Mutating a nanobody against a Corynebacterium DUF5318 protein

The nanobody covered a mixed surface on its target, a DUF5318 domain-containing protein from Corynebacterium. Strands presented aromatic and aliphatic side chains, while neighbouring helices and loops added many charged and polar ones. Every structure, contact and outcome described here was computed, and none was measured.

Target sequence: MQRKVMRADGVLGYTREAIVPIVTGVSWTETRNHQLDRQRLLAEYRRGDISSEELRQSSRRLIDAADFHGEPQDRPCPLCGKRTLKNVIWIFGDNLGKIAGTARSRREVEALAETYGDITAHIVEVCVHCRWNVLLREMLVRVGSGTSKPRVEEK

Starting nanobody: QVQLVESGGGMVQPGGSLRLSCAASGFTFDNFFMSWVRRAPGKGPEWVSTILEFGSLAYYADSVKGRFTISRDNAKNTLYLQMNSLKPEDTALYYCARANVVGIHVDDLSHWGQGTQVTVSS

A model of the two together, with the target as the first chain:
């Protein structure tokens, strides 16, 4: 993450915290967490009830998306043990037409939500080495008229 | 050992309805997205619909939205497609397919059934 800062010589520069800003008025709400489903799937794999081949079903499209848009993760792949995990944001919505089923950066998703309205985002864990993949979270991405202002109670 | 067996196809007049079924075996059905794909005469495969592993969310091709409903019964290892307001353009061989996590394109589908024919003609 990088933050834009003014440097001592008067020239704008970047620090480690110079970041692409979060678009004000766009919210990301988790509508489903799949972590227990992930744990169950991996337990079935460890028991031999499902093969590694059945779990290594990432398409070329998903691997390419992970290579281009994926955010590296610090944990190792649960199948191959390599540090090749990426998280990919994969978007859906009736209003997206041909854009549905594509990978986007977080900033792109927010801009698309401003243009097209509500977007369903799938956060997908992908191993670019062995083609493991699993859905981690479903998120609703919304633009702002539904954003609640904090309620202030006077006592 | 993955097996997907479609049924419920047939001939129907425009405006009619059909319900397709797909019996799944040889894998843990609950762990996978499931899809319907169709192949019309003289055309390549077209993705129709995908449903998540517990049925919480479903996606549809624009050509079938509002007319088709995908569903699943995980206790019976069965996938369904309810097709209403059928049109001649819906004439195709309909396949059940196991999908990876983002299977809304035919390239995302790993195993296919043999298909069931749907014919809509006046």
């Amino acid at each position: 993450m990088q933050r834009k800062v003014m440097r001592a010589d008067g020239v704008l520069g970047y620090t480690r915290e110079a970041i692409v800003p979060i678009v004000t008025g766009v919210s990301w709400t988790e509508t489903r967490n799949h972590q227990l489903d992930r744990q169950r799937l991996l337990a079935e794999y460890r028991r031999g009830d499902i093969s590694s081949e059945e779990l290594r079903q990432s398409s070329r499209r998903l691997i390419d998306a992970a290579d281009f848009h994926g955010e590296p993760q610090d944990r190792p792949c649960p199948l191959c043990g390599k540090r090749t995990l990426k998280n990919v944001i994969w978007i859906f919505g009736d209003n997206l037409g041909k854009i549905a089923g594509t990978a986007r950066s977080r900033r792109e998703v927010e801009a698309l939500a401003e243009t097209y309205g509500d977007i369903t985002a799938h956060i997908v864990e992908v191993c670019v080495h062995c083609r493991w993949n699993v859905l981690l979270r479903e998120m609703l991405v919304r633009v702002g008229s539904g954003t609640s202002k904090p309620r202030v109670e006077e006592k | 050992q993955v097996q997907l067996v479609e049924s419920g196809g047939g001939m129907v007049q425009p405006g009619g309805s059909l319900r397709l079924s797909c019996a799944a075996s040889g894998f843990t059905f609950d762990n996978f997205f499931m899809s319907w794909v169709r192949r019309a005469p003289g055309k390549g495969p077209e993705w129709v619909s995908t449903i998540l592993e517990f049925g919480s969310l479903a996606y549809y091709a624009d050509s079938v939205k509002g007319r088709f409903t995908i569903s699943r019964d995980n206790a019976k290892n069965t996938l369904y497609l309810q097709m209403n307001s059928l049109k001649p353009e819906d004439t195709a061989l309909y396949y059940c397919a196991r999908a990876n996590v983002v299977g809304i394109h035919v390239d995302d589908l790993s195993h296919w059934g043999q298909g069931t024919q749907v014919t809509v003609s006046s």

Residues are numbered sequentially along each chain, without an antibody numbering scheme. Each candidate was made from the parent, meaning the best design up to that point, and all mutations were in the binder.

1. The first candidate changed I to F at position 104 in CDR3, where isoleucine lay against target F92 and G101. The modelled interface was about as good as before, and the parent stayed. Phenylalanine kept the contact with F92 but not G101, so the larger ring apparently offered no net advantage.

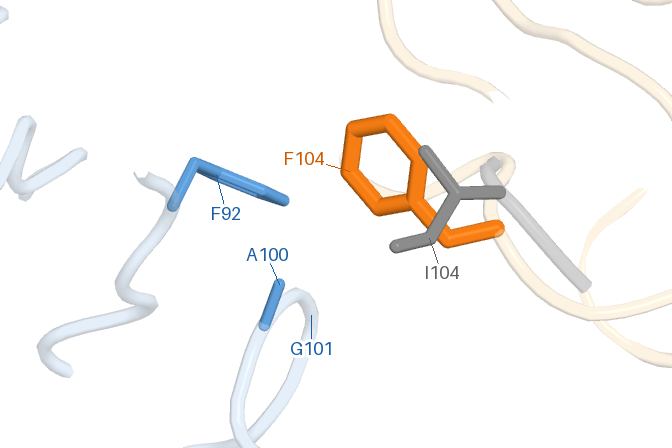
I to F at position 104 near target F92, A100 and G101, with the old side chain gray, the new one orange and target residues blue. Throughout, dashed lines are the polar contacts of just the one model drawn; the text counts only contacts that most of the models share.

2. Y to D at position 59 replaced a CDR2 tyrosine that rested on target F92. This was predicted to weaken binding and was not kept. The aspartate could not be placed reliably, but a short, charged side chain is probably a poor substitute for a ring beside an aromatic partner.

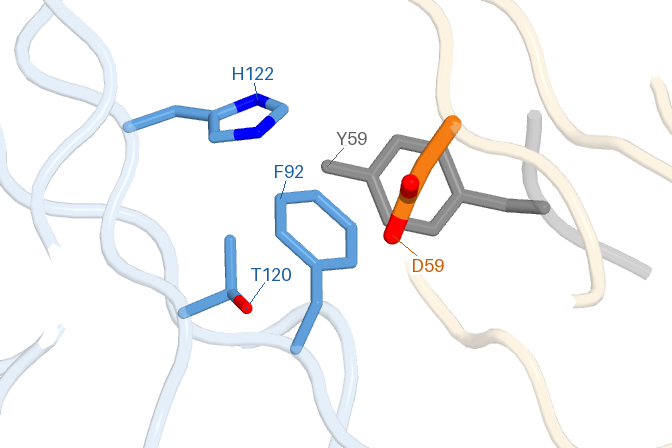
Y to D at position 59, with target F92, T120 and H122.

3. In CDR1, N to Y at position 31 altered an asparagine that touched target L41 and hydrogen-bonded to E44. The modelled interface improved, and this candidate became the parent. Tyrosine lay against both helical residues, and binder I104 gained contact with target A100. The ring's broader surface may have outweighed the lost hydrogen bond.

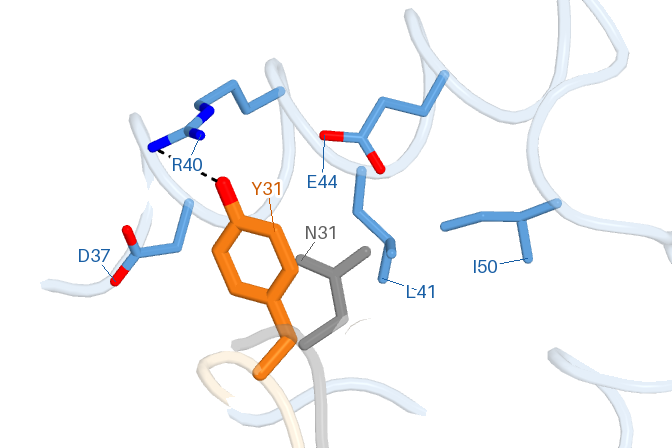
N to Y at position 31, with target residues including L41 and E44.

4. H to W at position 105 replaced a CDR3 histidine that both leaned on target R61 and hydrogen-bonded to it. The modelled interface deteriorated, so histidine stayed. No dependable pose emerged for tryptophan, which may have been too bulky to reproduce that arrangement.

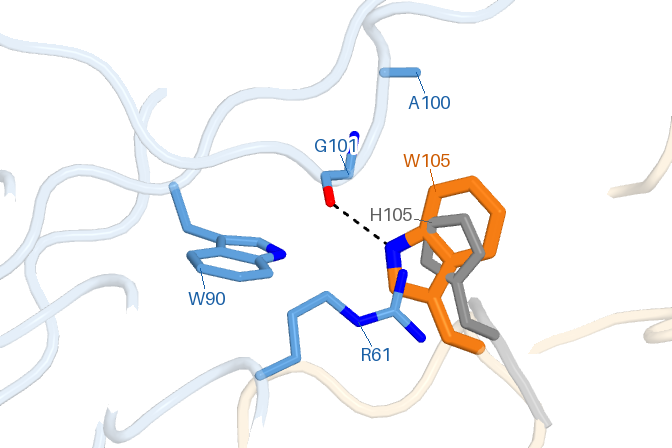
H to W at position 105, with target R61, W90, A100 and G101.

5. Y to D at position 59 was tried on the parent that now carried Y31, again removing the ring beside target F92. It was predicted to weaken binding greatly and was discarded. The new contacts were uncertain, but losses on two backgrounds suggested that this aromatic patch suited tyrosine better than a carboxylate.

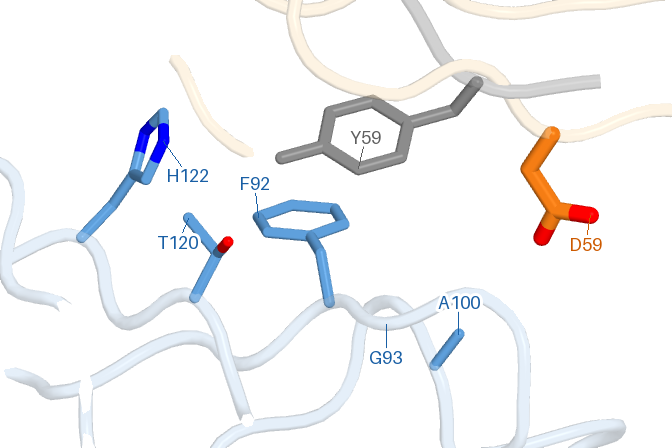
Y to D at position 59, with target residues including F92, G93 and H122.

6. R to H at position 98 changed a CDR3 arginine that only grazed target Q57. The modelled interface deteriorated sharply, and the parent was retained. There was no trustworthy pose, and so faint a contact did not explain the loss. Arginine may have supported the loop's shape or supplied a useful charge.

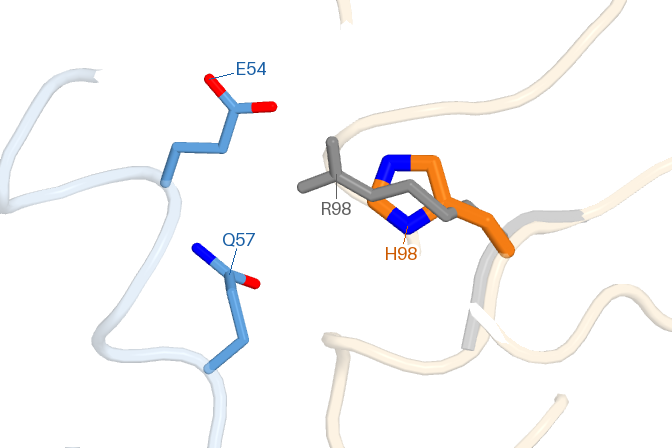
R to H at position 98, laid onto the parent's pose, with target E54 and Q57.

7. This candidate combined F to D at position 54 in CDR2 with H to S at position 105 in CDR3. The phenylalanine had rested against target D37, and the histidine had touched and hydrogen-bonded to target R61. Together they were predicted to weaken binding greatly, and the pair was dropped. Neither new residue could be located with confidence. Lost packing at both sites was plausible, but this candidate could not apportion the blame.

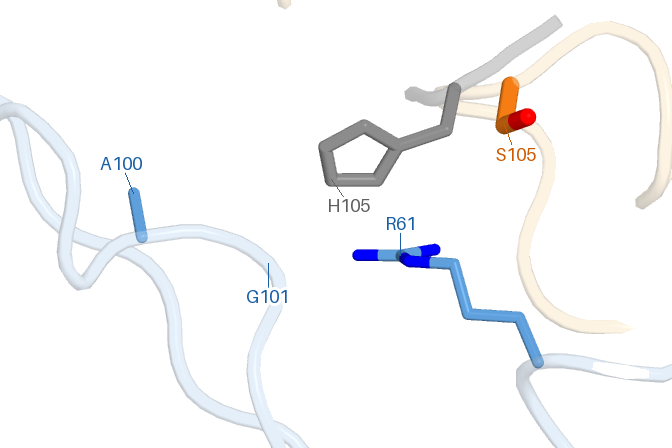
H to S at position 105, with target R61, A100 and G101.

8. F to D at position 32 removed a CDR1 ring that, in this parent, lay against target E54. A large deterioration of the modelled interface followed, so phenylalanine stayed. The pose was uncertain, though aspartate would presumably give up packing while bringing a negative charge close to another.

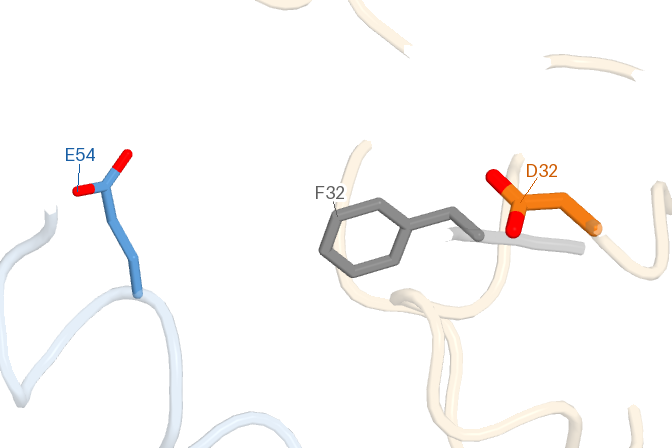
F to D at position 32, with target E54.

9. D to R at position 30 reversed the charge of a CDR1 residue with no consistent target contact. The mutation was predicted to strengthen binding and was carried forward. Arginine formed a salt bridge with target E44, probably because it had both the reach and the complementary charge that aspartate lacked.

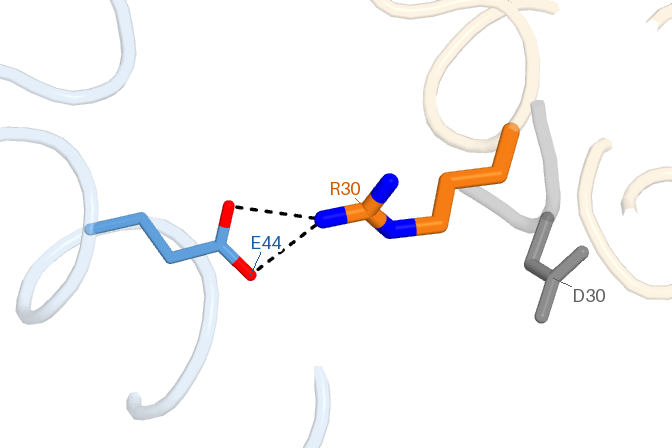
D to R at position 30, with target E44.

10. F to D at position 54 was next made alone, removing the ring that rested on target D37. The modelled interface deteriorated, leaving the parent unchanged. Aspartate formed a salt bridge with target R32, and binder V101 gained contact with target N133. However, binder T28 lost a hydrogen bond to target E54, and binder I104 lost contact with target A100. The new charge pair apparently did not repay these losses and the missing ring.

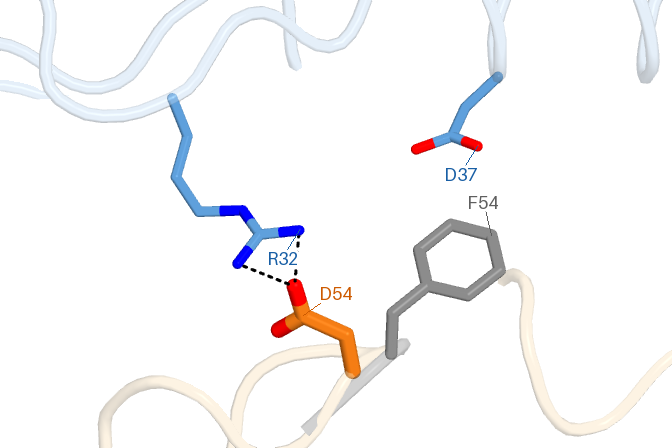
F to D at position 54, with target R32 and D37.

11. E to H at position 53 was paired with F to D at position 54. In the parent, both CDR2 residues faced target D37, the glutamate bringing a like charge close and the phenylalanine lying against it. The modelled interface improved, and both mutations entered the parent. H53 hydrogen-bonded to target H34 and D37 and also rested on H34, while D54 now sat near the like charge of D37. Binder S56 and V101 gained contacts with target R32 and N133, respectively. Because D54 alone had harmed the same parent, the benefit likely came from histidine turning a repulsion into a hydrogen bond, although H53 was never tested alone.

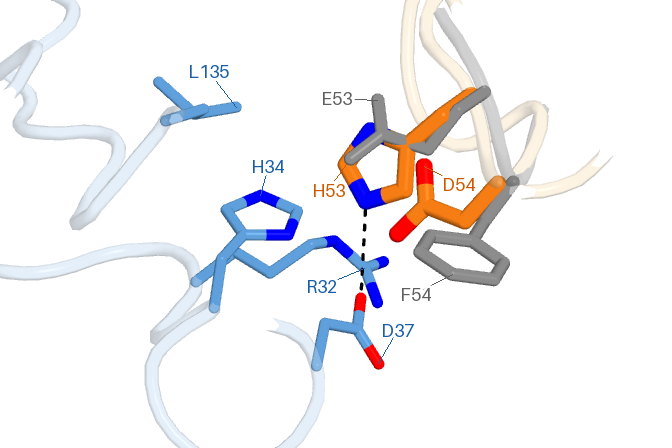
E to H at position 53 and F to D at position 54, with target R32, H34, D37 and L135.

12. Y to F at position 31 removed the hydroxyl from a tyrosine that by now touched target L41, E44 and I50 and hydrogen-bonded to E44. Predicted binding was essentially unchanged, and tyrosine stayed. Phenylalanine lay against target R40, L41 and E44 without that bond. Nearby, binder T28 moved its hydrogen bonding from target E54 to E44, while binder F32 lost contact with E54 and binder R98 gained a salt bridge to it. The ring seemed to matter more than the hydroxyl, though these shifts may have compensated.

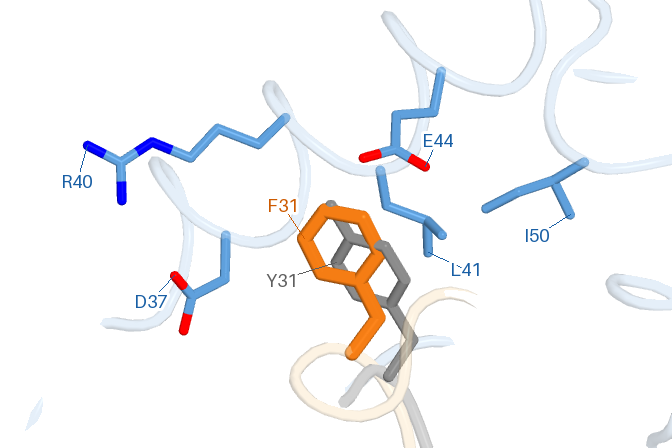
Y to F at position 31, with target residues including R40, L41, E44 and I50.

13. L to R at position 57 replaced a CDR2 leucine that only brushed target T120, H122 and E138. This candidate was predicted to strengthen binding and became the parent. Arginine lay along T120 and formed a salt bridge with E138, while binder Y31 and N100 gained contacts with target R40 and Q57, respectively. A long side chain with a positive tip probably suited this acidic spot on the strands.

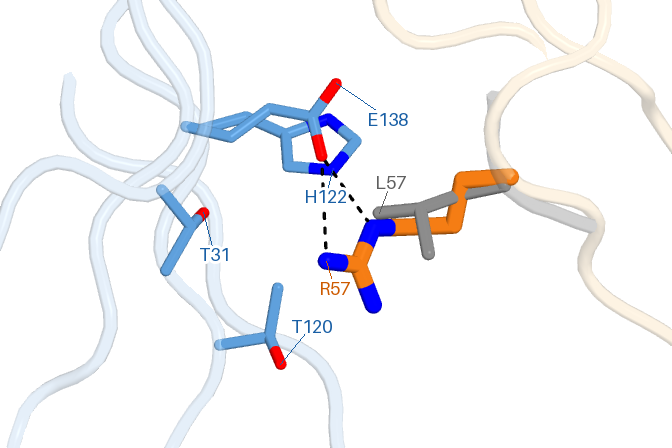
L to R at position 57, with target T31, T120, H122 and E138.

14. R to Y at position 57 came with D to P at position 108 in CDR3. The arginine had touched target T120 and paired with E138, and the aspartate had hydrogen-bonded to target S59 and paired with R61. The modelled interface deteriorated severely, and neither mutation was kept. No reliable pose was available. Both replacements lacked the charge for a salt bridge, and proline may have distorted the loop, but their effects could not be separated.

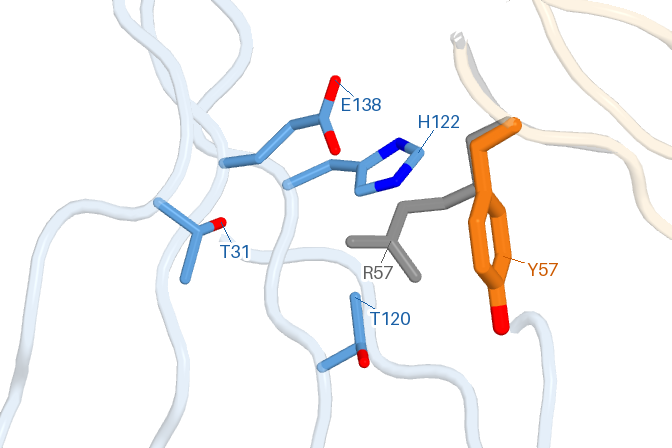
R to Y at position 57, laid onto the parent's pose, with target T31, T120, H122 and E138.

15. F to E at position 33 replaced a CDR1 ring that sat against target L135. The modelled interface held roughly steady, and the parent remained. Glutamate only skimmed L135. Binder V101 and V102 gained contacts with target L62 and F92, respectively, and a backbone hydrogen bond to target N133 passed from binder V101 to N100. Binder L52 lost contact with target H122, and binder H53 lost its hydrogen bond to target H34. These gains and losses may have cancelled.

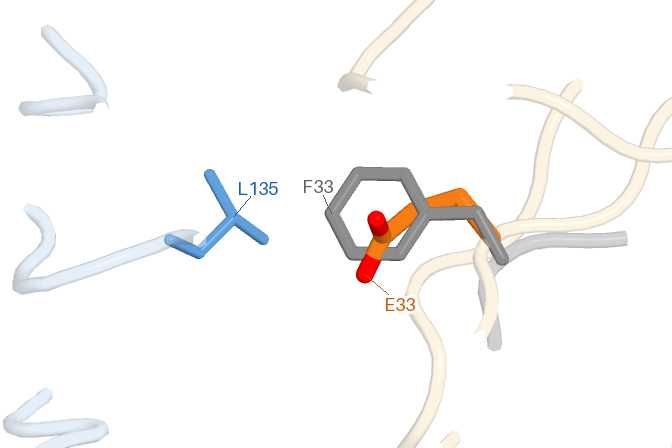
F to E at position 33, with target L135.

The best design was candidate 13, whose modelled interface was confidently placed and greatly improved over the start. It carried D to R at position 30, N to Y at position 31, E to H at position 53, F to D at position 54 and L to R at position 57.

Final nanobody: QVQLVESGGGMVQPGGSLRLSCAASGFTFRYFFMSWVRRAPGKGPEWVSTILHDGSRAYYADSVKGRFTISRDNAKNTLYLQMNSLKPEDTALYYCARANVVGIHVDDLSHWGQGTQVTVSS

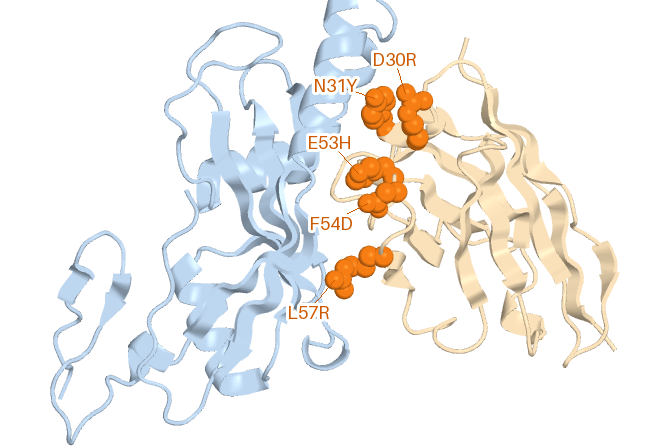
The final complex, with the target pale blue, the binder pale orange and side chains that differ from the start as orange spheres.

Against this target, the predictions favored a hydrophobic centre surrounded by matched charges and hydrogen bonds. In the final model, binder V101, V102 and I104 covered the strand surface around target W90, F92, V124, V134 and L135, although the valines were never varied. The preferred binder side chains were aromatic at position 31 against target L41 and E44, tyrosine at 59 beside target F92, and phenylalanine at 32. Arginines were favored at 30 and 57, facing target E44 and E138, and at 98, which paired with target E54 in the final model. Histidine suited position 53, beside target H34 and D37, and position 105, against target R61. Binder D108 also paired with R61, though its importance was not isolated.

Phenylalanine at 104 and glutamate at 33 were tolerated without predicted gain. The predictions argued against aspartate at 32 or 59, histidine at 98, tryptophan at 105, and removing the charges at 57 and 108 together. They also disfavored aspartate at 54 while glutamate remained at 53, which put two acidic side chains in the neighbourhood of target D37.